# Reshaping a nanobody against a halobacterial DUF4440 protein

The nanobody covered a largely acidic surface on its target, a DUF4440 domain-containing protein from Halobacteria. The site combined a helical face, where carboxylates surrounded nonpolar side chains, with a short stretch of strand and neighboring loops.

Target sequence: MSTTETNTELVRRYLNAFNERDEDTLSELLAEDVVEHGAQEELHGHEEILAYLDAHFETFPDYSGTTDAVIAEDDTVAVRYTVSGTHTGEYRDVEPTGHTAEWTGMATYRIDGDEIAEIWLEEDRLGLLEQLEVVDPPAHLRI

Starting nanobody: QVQLVESGGGLVQPGRSLRLSCAASGYIISNSVAAWYRQAPGKQRELVASIFGSGRTRYADSVKGRFTISRDNGKNTVYLQMNSLKPEDTAVYYCNVNFKSYWGQGTQVTVSS

Computed backbone of the complex, before any changes:
């Protein structure tokens, strides 16, 4: 396999392990000093990323994600994805609503050797919050 | 307004115990992730322990078996029981809720002969 094919396969394994809450595989694929750049705070190392995983599935126990597109070049893999979940736990100071939501995101991964060294994550958080019925943006901004 | 107030820090000898408390107001601590972080002089702040809404816990490898995070929902308070303290545990300990969203002021723990 080419380097980009190998890197793509590594990221697909990571995404599957995240969906399955497979912490052993996640720890294998993530560099010891991995950094994830999320919507609010950076996550450093396995301990913070695994704590985030637990918090994520506390909020959305039925979380499910699908990969819509994958592009790879050099040491970088970019993914566009769609995810869904039912809001039965607290999310960012929002008490459980019981609503099911579907939202999209993009992530880029920097690969170093056979490990993920850095992650950048962007998600449609406004769309998520609208479907949970906890925000209502002005109508002229929702075209 | 969310307030987190840590207490229970101090100077102790190696091998002793301390119990840290984090009292929350303006936030229901039982419905989200609560955590303890620590920061030694000149070092990055690091995650020490987490407790989730379900009651599950996670610990940094350096403190496993020695530290226990717990929660009292009736008092809206999170605790860190620190046993078998070592000089390398010397740091300012910070309470955190909602996954890095809200922080306390910190409490100093010093482990020295």
């Amino acid at each position: 396999m080419s380097t980009t094919e190998t890197n793509t396969e590594l990221v697909r394994r990571y995404l599957n392990a995240f969906n399955e809450r497979d912490e052993d595989t996640l720890s294998e694929l993530l560099a010891e000093d991995v950094v994830e750049h999320g919507a609010q705070e950076e996550l450093h190392g396995h301990e913070e990323i695994l704590a985030y995983l637990d918090a994520h599935f506390e909020t959305f126990p039925d979380y499910s994600g699908t990969t819509d597109a994958v592009i790879a070049e050099d040491d970088t893999v970019a993914v566009r994805y769609t995810v869904s979940g039912t809001h039965t736990g607290e999310y960012r100071d929002v008490e459980p609503t019981g609503h099911t939501a579907e939202w999209t995101g993009m992530a880029t991964y920097r690969i170093d050797g056979d490990e993920i060294a850095e992650i950048w994550l962007e998600e449609d958080r406004l769309g998520l919050l609208e479907q949970l019925e906890v925000v209502d943006p002005p109508a002229h901004l929702r075209i | 307004q969310v307030q987190l107030v840590e207490s229970g820090g101090g100077l102790v000898q190696p091998g002793r115990s301390l119990r840290l408390s984090c009292a929350a107001s303006g936030y229901i601590i039982s419905n989200s992730v609560a955590a303890w972080y620590r920061q030694a002089p000149g070092k990055q702040r690091e995650l020490v322990a987490s407790i989730f809404g379900s009651g599950r816990t996670r610990y940094a490898d350096s403190v496993k078996g020695r530290f226990t995070i717990s929660r009292d929902n009736g008092k809206n308070t999170v605790y860190l029981q620190m046993n078998s303290l070592k000089p390398e545990d010397t740091a300012v300990y910070y309470c955190n809720v909602n996954f890095k969203s809200y922080w306390g002021q910190g409490t100093q723990v010093t482990v020295s002969s």

Every structure, and every verdict on whether binding rose, fell or held, was computed rather than measured. Each variant was built from the baseline, the best design up to that point, and compared with it. All substitutions were in the nanobody.

## CDR2 and the helical face

The first variant was p.Val33Leu + p.Arg58Tyr. Val33 grazed target Ala55, while Arg58 formed salt bridges with target Glu23 and Asp54 and lay against Leu50 and Ala51. The variant ranked far lower and could not be placed reliably on the target. Losing a positive charge between two carboxylates was a plausible cause, although the larger leucine may have contributed.

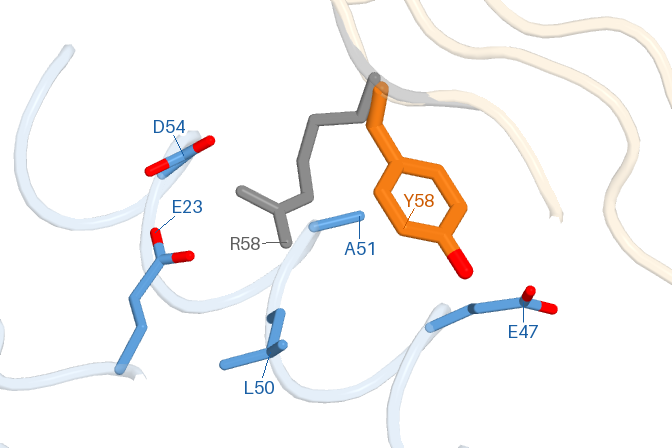
Substitution p.Arg58Tyr, overlaid on the baseline pose, with the old side chain gray, the new one orange, and target Glu23, Glu47 and Asp54 among the blue residues. Throughout, dashed lines are the polar contacts of just the one model drawn; some don't hold up in repeat predictions, and the text doesn't count them.

In p.Phe52Gly + p.Arg58Gly, the same arginine changed along with Phe52, whose ring rested on target Asp54, Ala55 and Glu58. This was predicted to be very harmful. No dependable binding mode emerged, probably because glycines supplied neither packing surface nor charge.

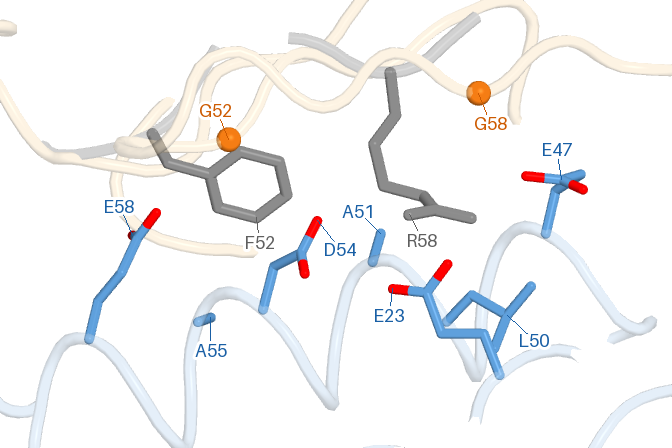
Substitutions p.Phe52Gly + p.Arg58Gly near target Glu23, Asp54, Ala55 and Glu58.

## CDR1, CDR3 and the target loop

Next, p.Ile28Thr + p.Ser32Gln altered two CDR1 residues that only brushed target Glu90, with Ile28 also skimming Glu95. It ranked higher and became the baseline. Thr28 made no lasting contact, but Gln32 lay against target Glu90 and hydrogen-bonded to it. Glutamine's longer reach may have helped, though neither substitution was tested alone.

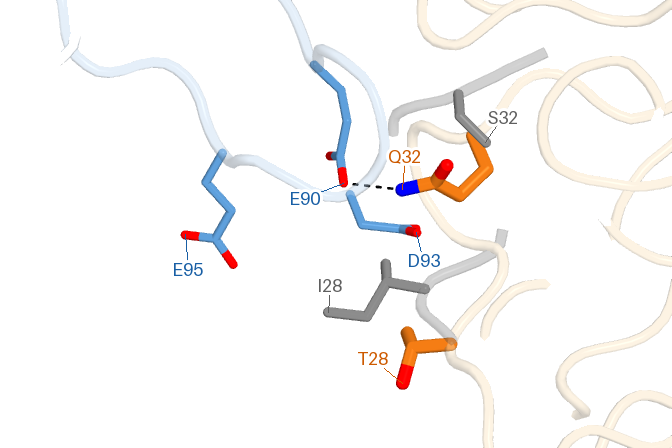
Substitutions p.Ile28Thr + p.Ser32Gln beside target Glu90, Asp93 and Glu95.

In CDR3, p.Asn98Gly + p.Ser101Leu replaced an asparagine hydrogen-bonded to target Asp93 and a serine with no consistent partner. The pair was computed to be favorable and was carried forward. Gly98 hardly reached target Arg92, whereas Leu101 settled against Arg92 and Asp93. Binder Tyr27 and Tyr37 lost hydrogen bonds to target Asp93 and Glu48, respectively, and binder Arg58 lost a salt bridge to target Glu47. Leucine's packing, glycine's flexibility or both may have outweighed these losses.

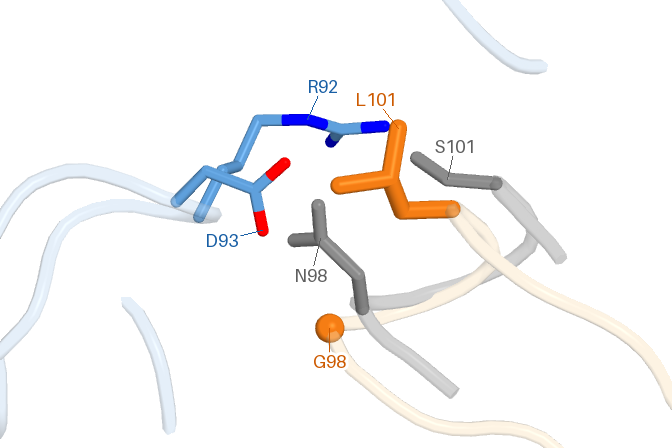
Substitutions p.Asn98Gly + p.Ser101Leu beside target Arg92 and Asp93.

## Around target Glu58 and Asp93

Variant p.Gly53Tyr added a ring where the binder's backbone hydrogen-bonded to target Glu58. It ranked far lower. Yet Tyr53 kept that bond, touched target Glu58 and Gly89, and bonded to the backbone of Thr88. These contacts did not explain the result; perhaps CDR2 needed a conformation that glycine adopts more easily.

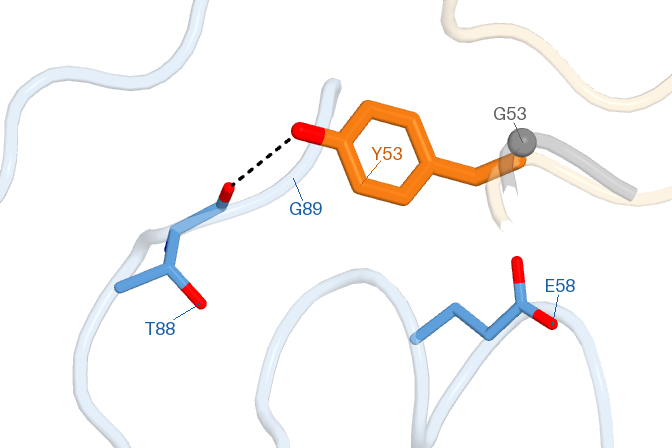
Substitution p.Gly53Tyr with target Glu58, Thr88 and Gly89.

With p.Tyr27Asp, a ring resting on target Asp93 gave way to a carboxylate. The substitution was predicted to be helpful and joined the baseline. Asp27 sat near the like charge of target Asp93, ordinarily a drawback. However, binder Gln32 traded its hydrogen bond with target Glu90 for bonds to the backbone and side chain of Asp93, and binder Arg56 gained packing against target Asp54. The benefit may therefore have been indirect.

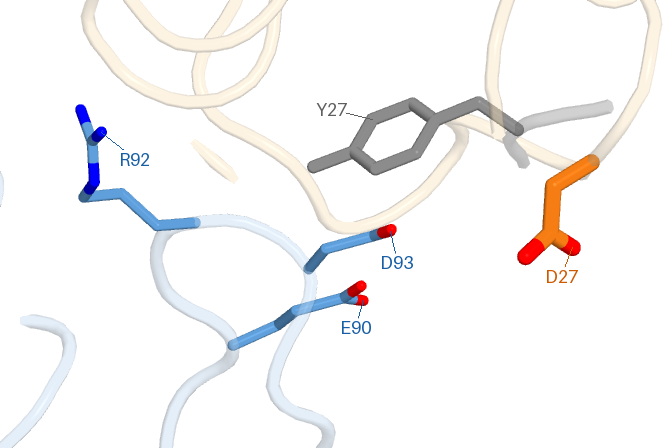
Substitution p.Tyr27Asp with target Glu90, Arg92 and Asp93.

## Across the helices and strand

Variant p.Gly53Ser + p.Arg58Phe changed the glycine bonded to target Glu58 and the arginine bridging target Glu23 and Asp54. It was computed to be strongly unfavorable, with no credible placement on the target. Phenylalanine could not form salt bridges, and serine may also have constrained the loop.

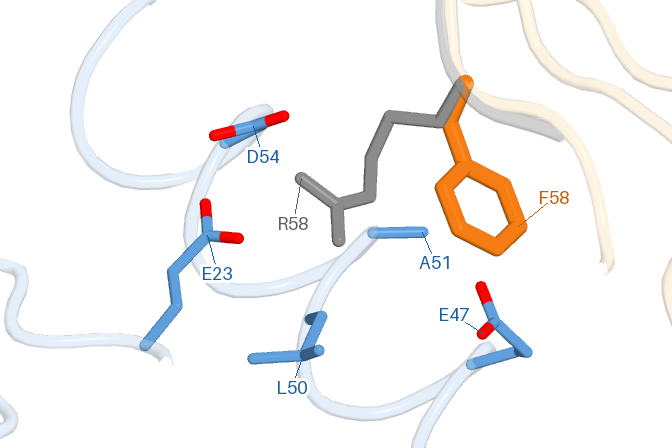
Substitution p.Arg58Phe, overlaid on the baseline pose, near target Glu23, Glu47 and Asp54.

Before p.Ser54Gln + p.Lys100Arg, Ser54 held target Glu58 through backbone and side-chain hydrogen bonds. Lys100 lay along target Glu41, bonded to the backbone of Glu42 and formed a salt bridge with Glu48. The variant ranked far lower. Arg100 kept the bond and bridge, added a bridge to target Glu41 and touched Leu43. Gln54 rested on target Glu58 without the side-chain bond, and binder Phe52 lost contact with that glutamate. Disruption there may have outweighed the extra salt bridge, though arginine's bulk could also have mattered.

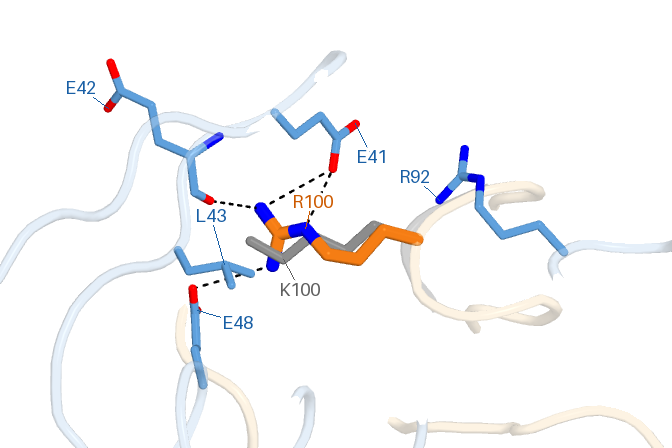
Substitution p.Lys100Arg among target Glu41, Glu42, Leu43 and Glu48.

Two rings changed in p.Phe52Lys + p.Phe99Ile. Phe52 covered target Ala51, Asp54, Ala55 and Glu58, while Phe99 nestled among target Leu43, Ala51, Tyr52, Ala55 and Tyr91, its backbone bonded to Arg92. The pair was predicted to be severely harmful, and the modelled complex became uncertain. Aromatic packing apparently mattered more than adding a positive charge, even on this acidic surface.

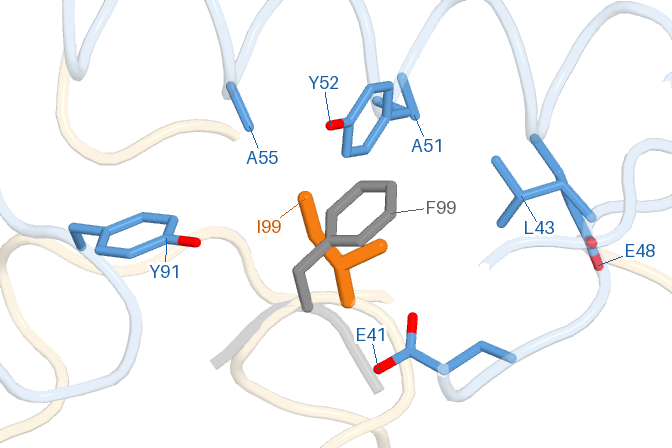
Substitution p.Phe99Ile among target Leu43, Ala51, Tyr52, Ala55 and Tyr91.

Variant p.Arg58Ser + p.Leu101Met replaced the arginine paired with target Glu23 and Asp54 and the leucine lying on target Arg92. It ranked much lower. Met101 still met target Arg92 and also reached Asp93, but Ser58 had no stable contact. Binder Gly53 lost its bond to target Glu58, and binder Arg56 and Phe99 lost packing against target Asp54 and Tyr91, respectively. Arginine's removal seemed the likelier cause.

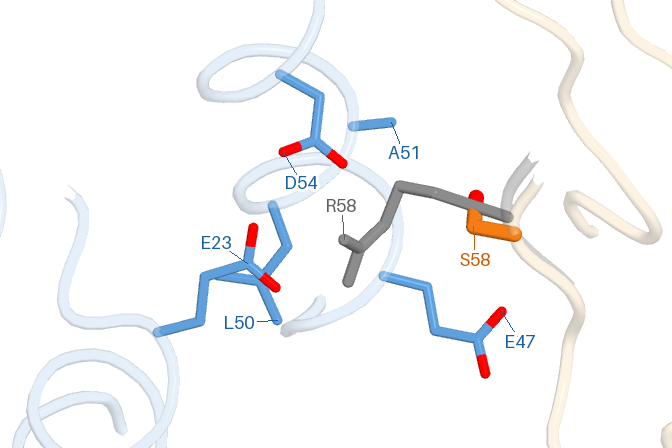
Substitution p.Arg58Ser with target Glu23, Leu50, Ala51 and Asp54.

In p.Gly53Leu + p.Arg58Thr, branched side chains replaced the glycine at target Glu58 and the arginine at target Glu23 and Asp54. The result was computed to be highly unfavorable, and no trustworthy pose was found. Lost charge pairing, a strained loop or both could have been responsible.

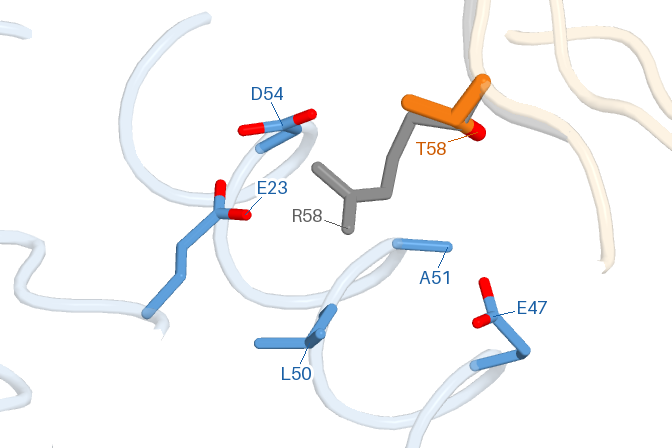
Substitution p.Arg58Thr, overlaid on the baseline pose, near target Glu23, Leu50 and Asp54.

Substitution p.Lys100Tyr exchanged the lysine that engaged target Glu41, Glu42 and Glu48. It ranked far lower. Tyr100 lay against target Glu41 and Leu43 and hydrogen-bonded to Glu48, but the salt bridge and the bond to Glu42 disappeared, as did binder Gly53's bond to target Glu58. A neutral ring was probably a poor replacement for a cation among these carboxylates.

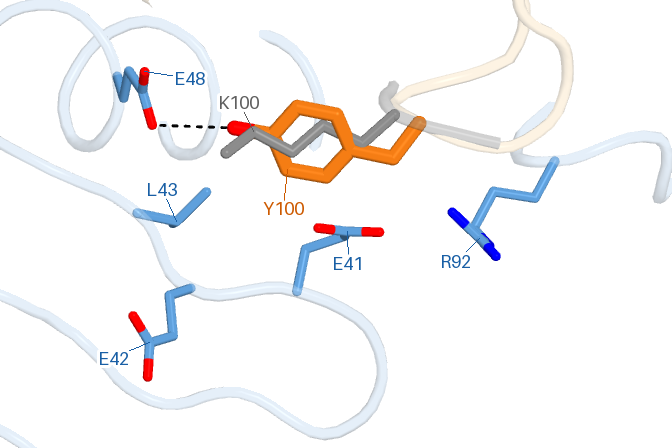
Substitution p.Lys100Tyr among target Glu41, Glu42, Leu43 and Glu48.

## The nonpolar patch and the interface rim

Variant p.Phe99Trp enlarged the ring seated among target Leu43, Ala51, Tyr52, Ala55 and Tyr91. It was predicted to be harmful. Trp99 retained most of that packing and bonded to target Glu41, while binder Tyr37 regained its bond to target Glu48. However, contact with target Ala55 was lost, along with binder Gly53's bond to target Glu58, suggesting that the larger ring shifted the fit.

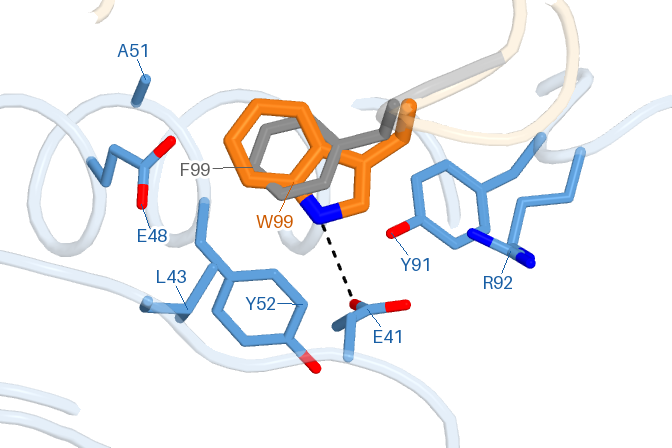
Substitution p.Phe99Trp with target Glu41, Leu43, Tyr52 and Tyr91.

With p.Tyr59Leu, the change fell on a tyrosine that skimmed target Glu47. It was predicted to be harmless, ranking about level, and was not carried forward. Leu59 was equally peripheral, which probably explained the tolerance. Binder Ala60 and Asp61 gained contacts with target Glu47, while binder Arg56 lost a salt bridge to target Glu23.

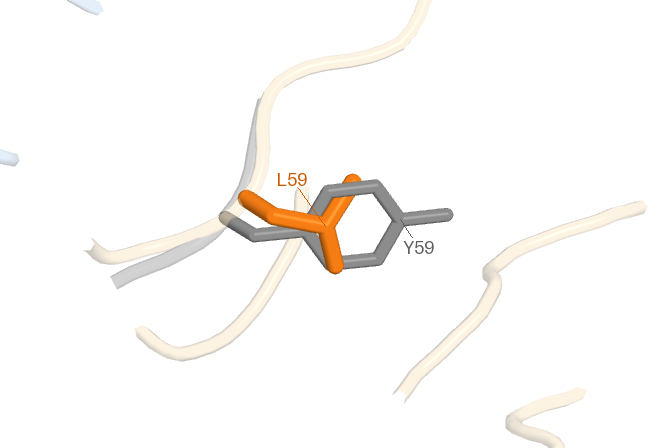
Substitution p.Tyr59Leu, with no target residue near enough to be drawn.

Substitution p.Phe99Tyr added a hydroxyl to the ring on the target's nonpolar patch. The variant ranked far lower. Tyr99 kept its contacts with target Tyr52, Tyr91 and Arg92 but lost Leu43, Ala51 and Ala55. Binder Gly53's bond to target Glu58 and binder Arg56's packing against target Asp54 also vanished. The cost of burying a polar group may have displaced the ring.

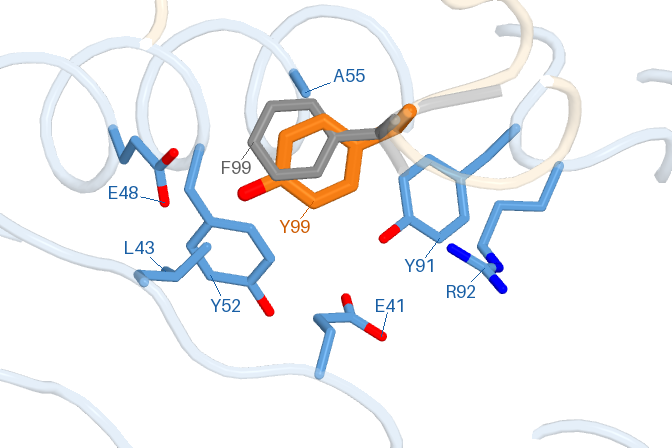
Substitution p.Phe99Tyr with target Leu43, Tyr52, Ala55 and Tyr91.

## The tip of CDR2

Both residues changed in p.Gly53Ala + p.Ser54Asp had hydrogen-bonded to target Glu58. The pair was computed to be strongly unfavorable. The backbone bonds survived, but serine's hydroxyl bond gave way to a carboxylate near target Glu58. Binder Phe52 lost contact with that glutamate, and binder Arg56 lost its bridge to target Glu23. Repulsion was a likely contributor, possibly compounded by the loss of glycine.

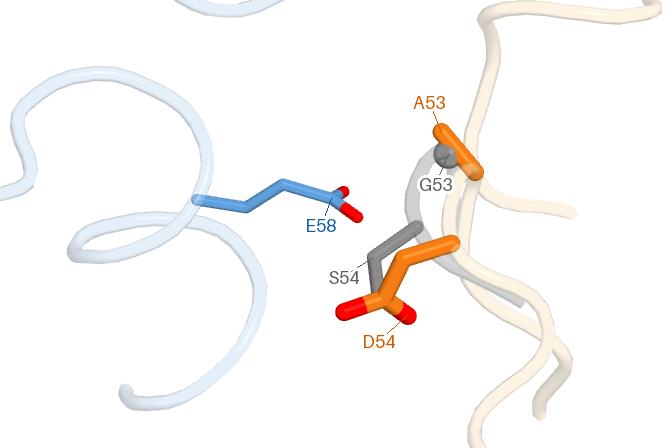
Substitutions p.Gly53Ala + p.Ser54Asp beside target Glu58.

Variant p.Ser54Glu + p.Gly98Asn replaced the serine bonded to target Glu58 and restored asparagine where glycine grazed target Arg92. It ranked far lower. Asn98 leaned on target Arg92 and bonded to Asp93, while binder Gln32 switched from target Asp93 back to Glu90. Glu54 brought a like charge near target Glu58, which binder Phe52 no longer touched. Repulsion and competition for target Asp93 were both plausible causes.

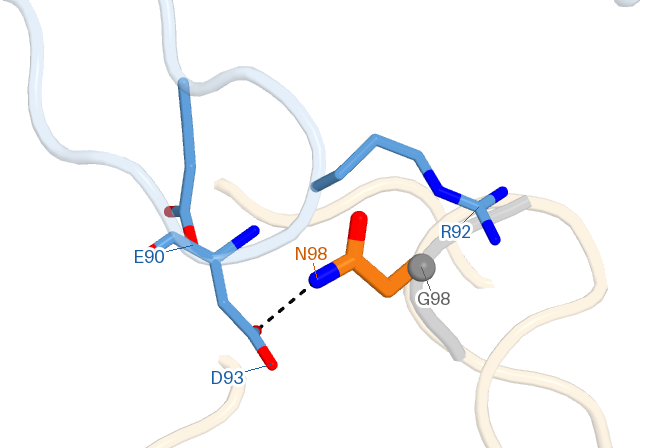
Substitution p.Gly98Asn with target Glu90, Arg92 and Asp93.

## The whole interface

The best design carried p.Tyr27Asp + p.Ile28Thr + p.Ser32Gln + p.Asn98Gly + p.Ser101Leu. It ranked far higher than the start, and its interface was predicted with confidence.

Final nanobody: QVQLVESGGGLVQPGRSLRLSCAASGDTISNQVAAWYRQAPGKQRELVASIFGSGRTRYADSVKGRFTISRDNGKNTVYLQMNSLKPEDTAVYYCNVGFKLYWGQGTQVTVSS

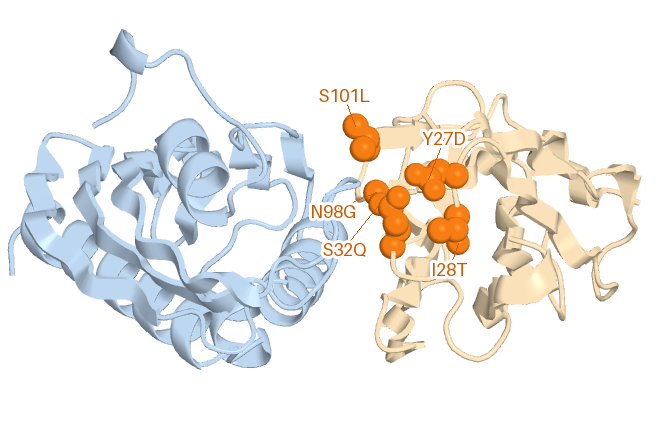
The final complex, with the target pale blue, the binder pale orange and side chains that differ from the start as orange spheres.

The predictions favored a binder with phenylalanine at 99 on the nonpolar patch and lysine at 100 beside target Glu48. In CDR2, they favored glycine at 53 and a small hydrogen-bond donor, serine, at 54, both facing target Glu58. They also favored an aromatic ring at 52 and arginine at 58 between target Glu23 and Asp54, although binder positions 52, 54 and 58 were only changed in pairs.

The predicted gains came along the target loop from Glu90 to Asp93, with a long polar side chain at binder position 32, leucine at 101 paired with glycine at 98, and aspartate at 27. The predictions argued against removing the positive charges at binder positions 58 and 100, adding a side chain at 53, placing an acid at 54, or making the ring at 99 larger or more polar.